# A Nanobody on a Bacterial Lipoprotein, Substitution by Substitution

## The starting design and how it sits

The target is a lipoprotein from the bacterium *Algoriphagus*; the sequence used here may be only one domain of it.

Target sequence: MKINYLVAFATMLVFSFSCQEKENPIQACGVENPVANLTWLNERVEELESTEFGRNYSYISEVLYQGQTLFMEGNCCPNCNSVFTYYDCQGNLFEDEIASTEVTENKLIWKSESSLCTVGE

The binder is a nanobody, a single antibody domain that usually grips its target through three loops, CDR1, CDR2 and CDR3.

Starting binder sequence: QVQLQESGGGLVQAGGSLRLSCAGSGRWSSVEKVAWFRQAPGKEREFVSSIQLGFGITVYRDSVKGRFTIARDNAANAVYLQMNSLKPEDTAVYYCAAQVAFEKEFYWGQGTQVTVSS

Computed backbone of the complex, before any changes:
Amino acid sequence: MKINYLVAFATMLVFSFSCQEKENPIQACGVENPVANLTWLNERVEELESTEFGRNYSYISEVLYQGQTLFMEGNCCPNCNSVFTYYDCQGNLFEDEIASTEVTENKLIWKSESSLCTVGE
Amino acid sequence: QVQLQESGGGLVQAGGSLRLSCAGSGRWSSVEKVAWFRQAPGKEREFVSSIQLGFGITVYRDSVKGRFTIARDNAANAVYLQMNSLKPEDTAVYYCAAQVAFEKEFYWGQGTQVTVSS
């Protein structure tokens, strides 16, 4: 409620204001269950669930690319080209072409319950 | 360029097993997906199974789920199809196909014959 700038003429509160933590872009995605807790990602998942292709073949993973957390949308469609779309933590498209072999620490975070994609087999 | 060579086909009795191999050469490190297809005489080529090499995500045709297992060996530049509980309807030429990052072209092997006798 109160801004302590009147107390800022006392030196102690100025130092508490300057102790702000550094922003860490990777930590901005540090939510548990991102599909439920990132609004843009929840909306994307609902869109994918609305189509037969999305239900059968689409999936989303959390991956690491050059130290940055990205969300990767891919598919396991048998006769389709491998197309990967990458989003940053805020849901912006990551414009660079990234081969799926260039990312690490892949963690599958969504596929439909009716999905034909299988992990770990 | 990626070149693919299938092996491991042959004649087997119903209920038996075979293991197919798809060995790759060339730009294997750029391959993102390997799939198995099959084609019986007089029929269209049909999907059997696929694996994405970076993540191990797989998909199977319904009629082979629980009987066939696709696996990768990235160190050997190879993908395998373990086929168990084989049925006469599995008789076909089996092809592997590879998809390379940022290319639209699929690379195909020459095929290997699988014959399942009753």

Binder residues are numbered sequentially along this chain, not by an antibody scheme. Structures and outcomes alike are computed: every change in binding described below is a prediction, and none was measured.

In the starting model, all three loops touched the target. From CDR1, the side chain of Lys33 hydrogen-bonded to the backbone of target Cys77 and Cys80, while Glu32 lay against target Phe84 and bonded to the backbone of Ser100. CDR2 did much of the work. Gln52 met target Tyr59, Phe55 sat among Met72, Ser100, Val103 and Asn106, and Ile57 touched Tyr59 and Cys117. Thr58 paired backbone to backbone with target Thr118, and Val59 rested on Cys76 and Leu116. From CDR3, Gln99 bonded to target Asn81 and Ser82, and Phe102 covered Glu97, Ile98 and Ala99. Framework residue Phe47 added a contact with target Pro78.

Each round below tested one or more substitutions on the incumbent, the best design up to that point.

## Round 1: phenylalanine in place of Lys33

The modeled complex suggested that phenylalanine in place of Lys33, versus the incumbent, loosened binding to the target. The incumbent stayed. Lys33, in CDR1, had used its side chain to hydrogen-bond to the backbone of target Cys77 and Cys80. Phenylalanine cannot form those bonds, which probably explains the loss, although the model gave no placement of the new side chain reliable enough to read.

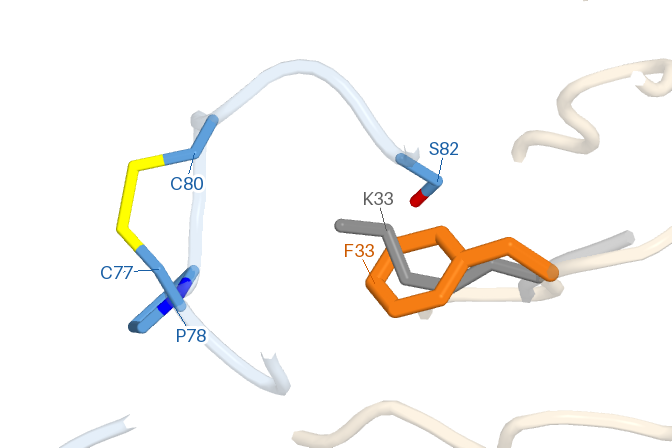
Phenylalanine (orange) in place of Lys33 (gray), near target residues Cys77, Pro78, Cys80 and Ser82 (blue). These views use one predicted model apiece and draw its polar contacts as dashes; only those that persist from model to model count as bonds in the text.

## Round 2: histidine in place of Val59

The change from Val59 to histidine seemed, in the prediction, to hurt, so the incumbent was kept. Val59, at the end of CDR2, had rested its small greasy side chain on target Cys76 and Leu116. Histidine is larger and more polar, and probably suited that apolar patch less well. Its own contacts could not be read with confidence.

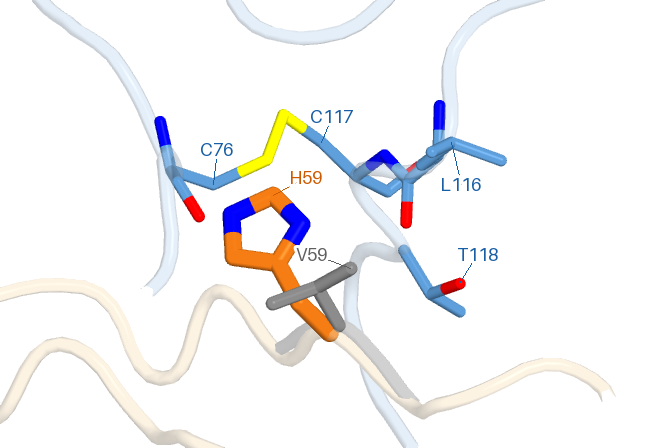
Histidine in place of Val59, laid onto the earlier design's pose, near target residues Cys76, Leu116, Cys117 and Thr118.

## Round 3: asparagine in place of Lys33

For the variant with asparagine in place of Lys33, the interface with the target was predicted to bind worse, and the incumbent held. Asparagine can hydrogen-bond, so polarity alone was apparently not enough to replace lysine's bonds to the backbone of Cys77 and Cys80. It is also shorter and uncharged, and either difference may have mattered. The model left its position uncertain.

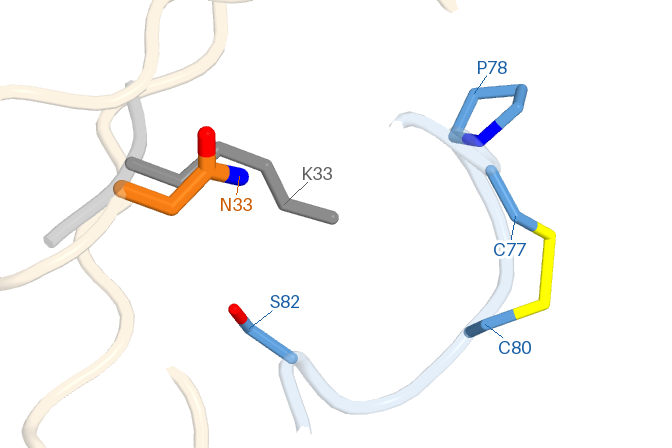
Asparagine in place of Lys33, near target residues Cys77, Pro78, Cys80 and Ser82.

## Round 4: leucine in place of Lys33

Our model suggested that leucine in place of Lys33 hindered recognition of the target. Lysine remained in the incumbent. Like phenylalanine, leucine has no polar group with which to replace the bonds to the backbone of Cys77 and Cys80, a likely reason for the predicted loss. Again, no trustworthy contacts emerged for the new residue.

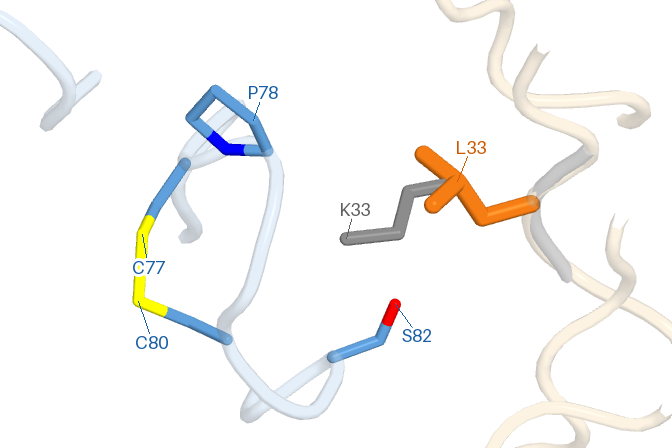
Leucine in place of Lys33, laid onto the earlier design's pose, near target residues Cys77, Pro78, Cys80 and Ser82.

## Round 5: arginine in place of Phe55

Carrying arginine in place of Phe55, the binder was probably a much weaker one than the incumbent, which was retained. Phe55, in CDR2, had lain against target Met72, Ser100, Val103 and Asn106. Arginine put a long, positively charged side chain where an uncharged ring had been, and the site probably accommodated that charge poorly. The modeled position of the arginine was too unsure to show what it touched.

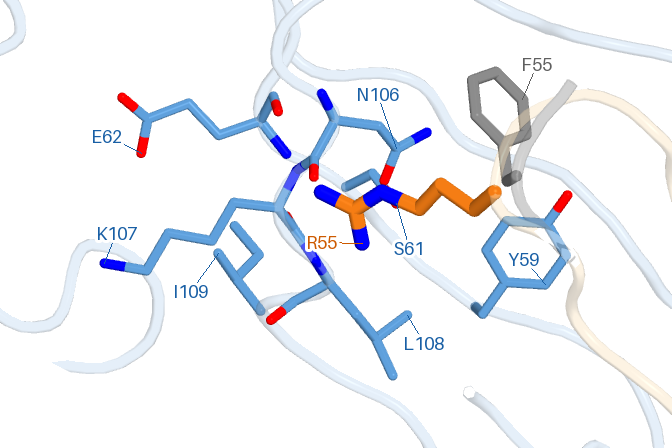
Arginine in place of Phe55, laid onto the earlier design's pose, near target residues Tyr59, Ser61, Glu62, Asn106, Lys107, Leu108 and Ile109.

## Round 6: arginine in place of Gly56

The modeled complex suggested that arginine in place of Gly56, versus the incumbent, tightened binding to the target by a large margin. This design became the new incumbent. Gly56, in CDR2, had only grazed target Thr118, Val119 and Gly120. Arg56 lay against Gly120 and paired with it backbone to backbone. Elsewhere, Glu32 gained a contact with target Ser100 and Ile57 one with Leu108. Glycine has no side chain, so the gain probably came in part from the extra surface arginine offered.

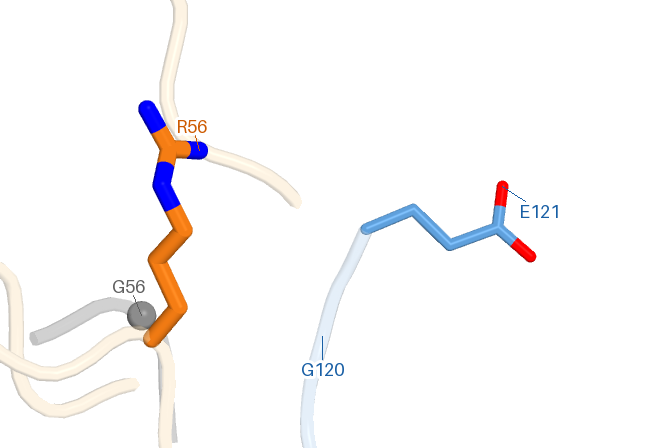
Arginine in place of Gly56, near target residues Gly120 and Glu121.

## Round 7: aspartate in place of Thr58, phenylalanine in place of Ala101, valine in place of Phe102

These three substitutions together seemed, by prediction, to hurt badly, and the incumbent was unchanged. Thr58 had bonded to target Thr118 through both its backbone and its side chain. In CDR3, Ala101 had touched target Ala99, and Phe102 had covered Glu97, Ile98 and Ala99. None of the replacements was placed confidently. The set altered charge at one position and size at the other two, so the blame cannot be assigned to any one of them.

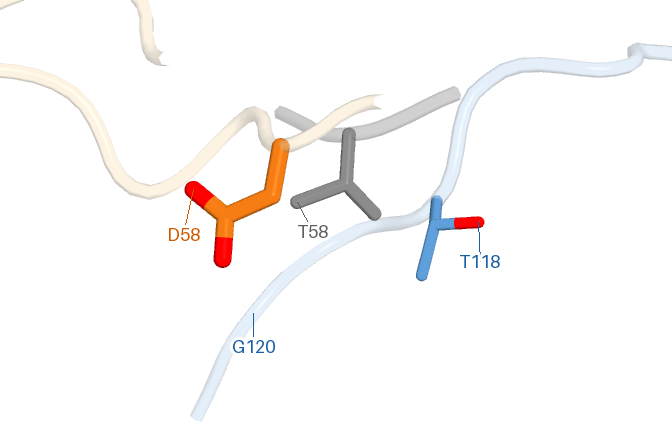
Aspartate in place of Thr58, near target residues Thr118 and Gly120.

## Round 8: methionine in place of Phe102

For the variant with methionine in place of Phe102, the interface with the target was predicted to bind worse. The incumbent stayed in place. Phenylalanine had covered target Glu97, Ile98 and Ala99; methionine made only slight contact with Ser82 and Val83. Glu32 exchanged its contact with Ser100 for one with Ser82, Ile57 lost Leu108, and Gln99 lost its bond to Asn81. Methionine is greasy but not aromatic, and it apparently could not stand in for the ring.

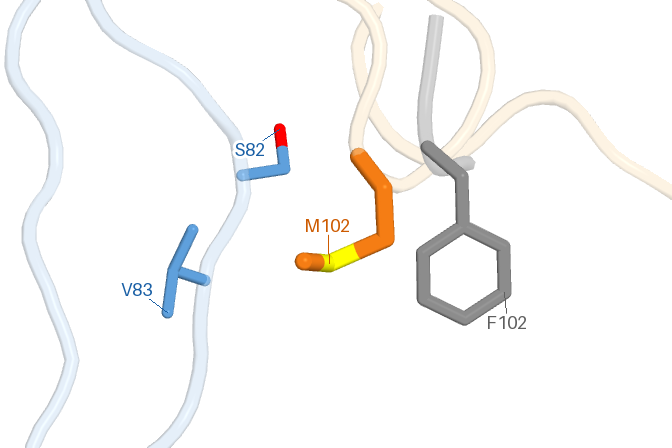
Methionine in place of Phe102, with the old binder laid onto the new pose, near target residues Ser82 and Val83.

## Round 9: arginine in place of Phe102

Our model suggested that arginine in place of Phe102 did not noticeably affect recognition of the target, so the incumbent was not replaced. The new side chain gave up Ile98 and Ala99 but formed a salt bridge with target Glu97, a natural match of opposite charges. That bridge may have offset the lost contacts, which also included those of Glu32 with Ser100 and of Arg56 with Gly120.

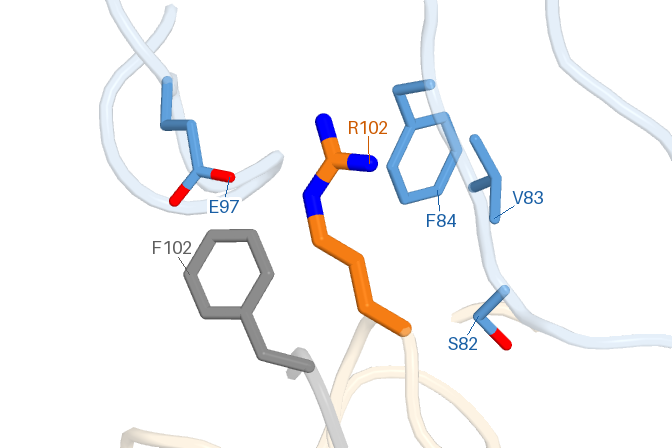
Arginine in place of Phe102, with the old binder laid onto the new pose, near target residues Ser82, Val83, Phe84 and Glu97.

## Round 10: proline in place of Thr58

Carrying proline in place of Thr58, the binder was probably a far weaker one than the incumbent, which carried on unchanged. Thr58 had paired with target Thr118 backbone to backbone, and its side chain had also bonded to that residue's backbone. Proline has no backbone N–H and no side-chain hydroxyl, so it probably weakened this pairing. The model could not place it with confidence.

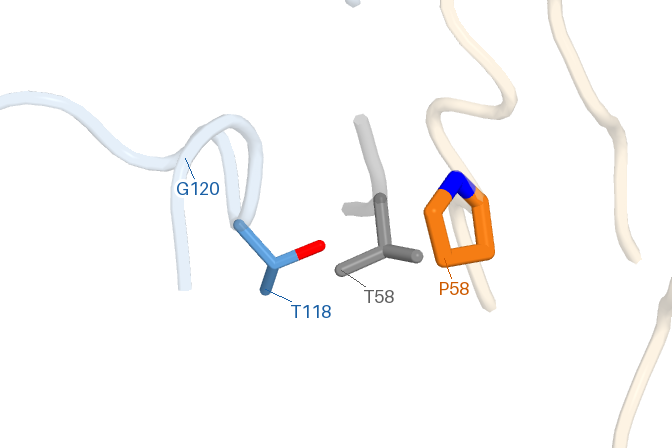
Proline in place of Thr58, near target residues Thr118 and Gly120.

## Round 11: lysine in place of Glu32, glutamate in place of Phe55, leucine in place of Phe102

The modeled complex suggested that this trio, versus the incumbent, greatly loosened binding to the target, and it was not adopted. Glu32 had bonded to target Ser100 and touched Phe84, Phe55 had sat among several residues including Met72 and Phe84, and Phe102 had covered Glu97, Ile98 and Ala99. The trio reversed one charge, introduced another and removed two aromatic rings. All three new positions were unclear, and the damage cannot be divided among them.

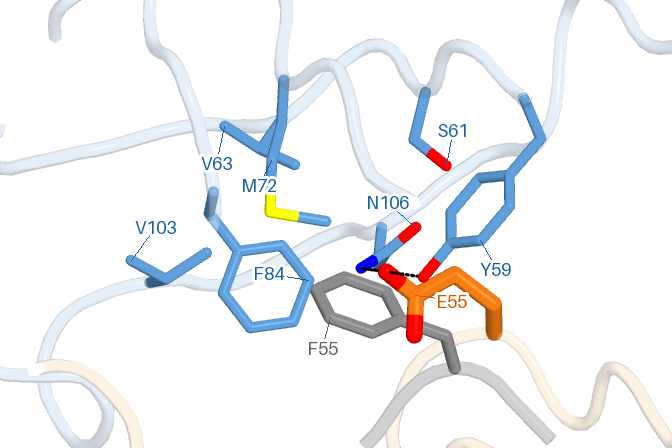
Glutamate in place of Phe55, near target residues Tyr59, Ser61, Val63, Met72, Phe84, Val103 and Asn106.

## Round 12: proline in place of Lys104

The change from Lys104 to proline seemed, in the prediction, to do nothing much, and the incumbent was kept. Lys104, in CDR3, had made only a fleeting contact with target Asn81, and proline made no lasting one. With so little to lose, a neutral result is unsurprising.

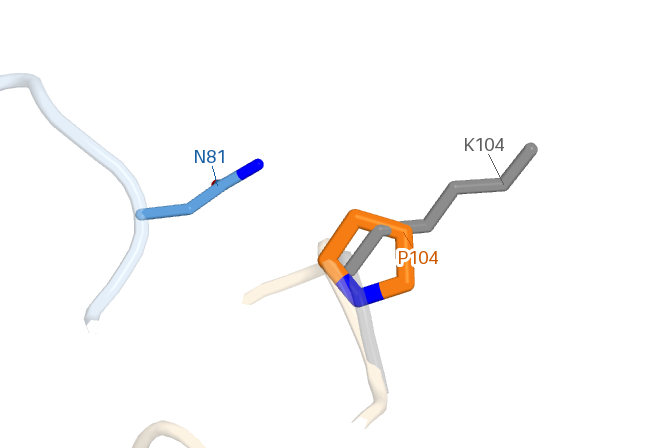
Proline in place of Lys104, near target residue Asn81.

## Round 13: serine in place of Thr58

For the variant with serine in place of Thr58, the interface with the target was predicted to bind better, and this design became the incumbent. Serine kept both the backbone pairing with target Thr118 and the side-chain bond to its backbone. Around it, Gln52 gained Phe84, Phe55 gained Tyr59 and Ile57 gained Val119, while Lys33 lost its bond at Cys77. Serine keeps threonine's hydroxyl but is smaller, which may have let the neighboring residues settle closer.

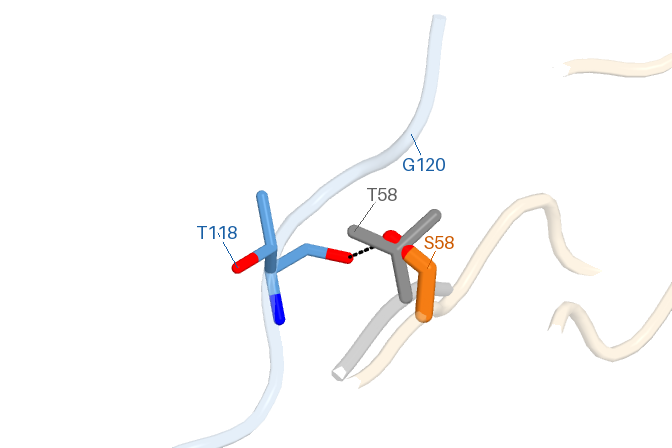
Serine in place of Thr58, near target residues Thr118 and Gly120.

## Round 14: aspartate in place of Ile51

Our model suggested that aspartate in place of Ile51 strongly hindered recognition of the target, leaving the incumbent as it was. Neither residue touched the target steadily, so direct contact does not explain the result. Nearby, however, Gln52 and Phe55 lost their contacts with Tyr59, and Ile57 lost Val119. Replacing a greasy residue with a charged one may have disturbed CDR2 from within.

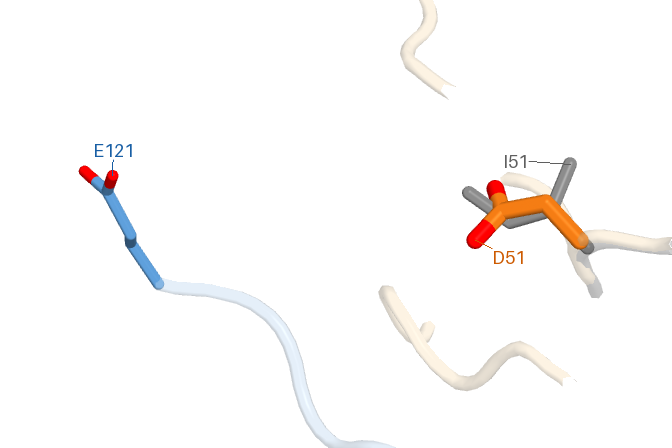
Aspartate in place of Ile51, near target residue Glu121.

## Round 15: aspartate in place of Lys104

Carrying aspartate in place of Lys104, the binder was probably little different from the incumbent, which stood. Both side chains only brushed target Asn81, so even a reversal of charge seemed to matter little here. The side-chain bond from Ser58 to the backbone of Thr118 disappeared, without a clear predicted cost.

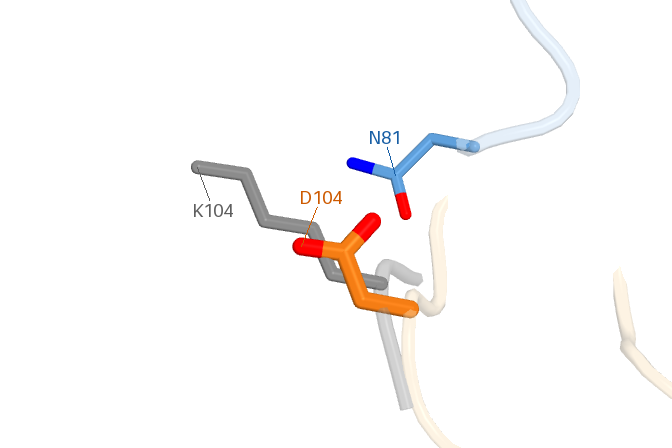
Aspartate in place of Lys104, near target residue Asn81.

## Round 16: alanine in place of Ser29

The modeled complex suggested that alanine in place of Ser29, versus the incumbent, did not appreciably change binding to the target. The incumbent remained. Ser29, in CDR1, had made marginal contact with target Thr101, and alanine did the same. The Ser58 side-chain bond to Thr118 was missing here too, again with no evident penalty.

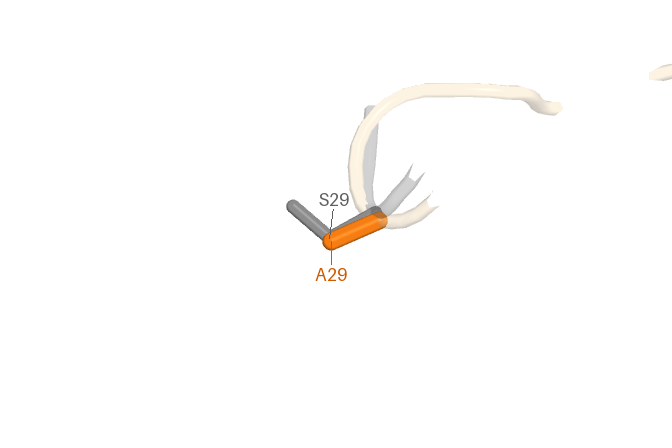
Alanine in place of Ser29, with no target residue close enough to be drawn.

## Round 17: asparagine in place of Phe55, aspartate in place of Lys104, aspartate in place of Phe106

These three substitutions together seemed, by prediction, to help, and the design carrying them became the incumbent. Phe55 had touched a wide set of target residues, including Tyr59, Met72 and Phe84; Asn55 instead made a side-chain hydrogen bond to Tyr59. Gln52 shifted its bond from Tyr59 to Ser82, and Glu32 lost Phe84. Neither new aspartate held a steady target contact. The bond to Tyr59 may have contributed, but the three changes were not tested separately in this background, so the gain belongs to the set.

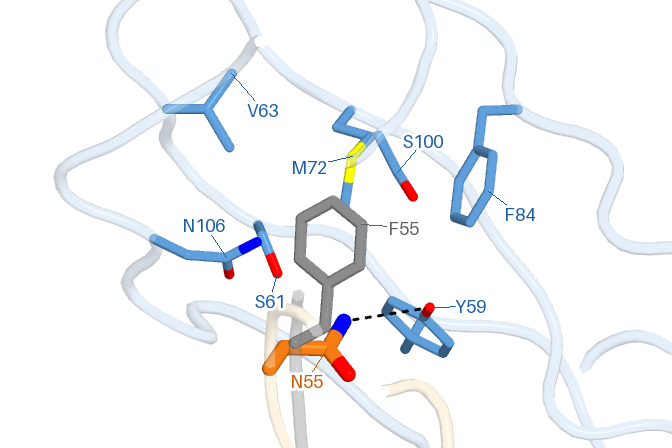
Asparagine in place of Phe55, near target residues Tyr59, Ser61, Val63, Met72, Phe84, Ser100 and Asn106.

## The final design

The last incumbent was the best design overall, and it was predicted to bind far better than the start. It carried Asn55, Arg56, Ser58, Asp104 and Asp106.

Final binder sequence: QVQLQESGGGLVQAGGSLRLSCAGSGRWSSVEKVAWFRQAPGKEREFVSSIQLGNRISVYRDSVKGRFTIARDNAANAVYLQMNSLKPEDTAVYYCAAQVAFEDEDYWGQGTQVTVSS

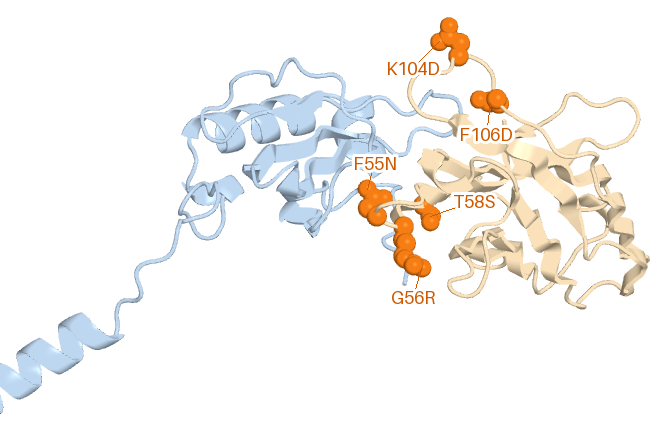
The whole final complex, with the target in pale blue, the binder in pale orange, and the side chains that differ from the start shown as orange spheres.

## What this target wants from a binder

The predictions favored a CDR2 that runs along target residues 116 to 121. At position 56, arginine was strongly preferred to glycine; in the final model it reached both Gly120 and Glu121. Position 58 called for a small hydroxyl side chain that preserves the backbone pairing with Thr118. Serine beat threonine, proline was very poor, and aspartate failed only as part of a set. Position 59 favored compact, greasy valine over histidine, against Cys76, Pro78 and Leu116.

In CDR1, lysine at position 33 was the clearest requirement. Phenylalanine, leucine and asparagine all fell short of its bonds to the backbone of Cys77 and Cys80.

Position 55 was subtler. Arginine there was predicted to be very harmful, and glutamate appeared in a failed set, while uncharged asparagine appeared in a successful one. A charge looks risky, but asparagine's own merit remains unproven.

In CDR3, position 102 favored phenylalanine over Glu97, Ile98 and Ala99. Arginine, with its salt bridge to Glu97, was a plausible equal, whereas methionine was worse, and valine and leucine appeared only in failed sets. Positions 29 and 104 tolerated the changes tried there and offer little leverage. Position 51 is a caution: it never touched the target steadily, yet a charge there was predicted to be very costly, so residues that support a loop deserve as much care as those that make contact.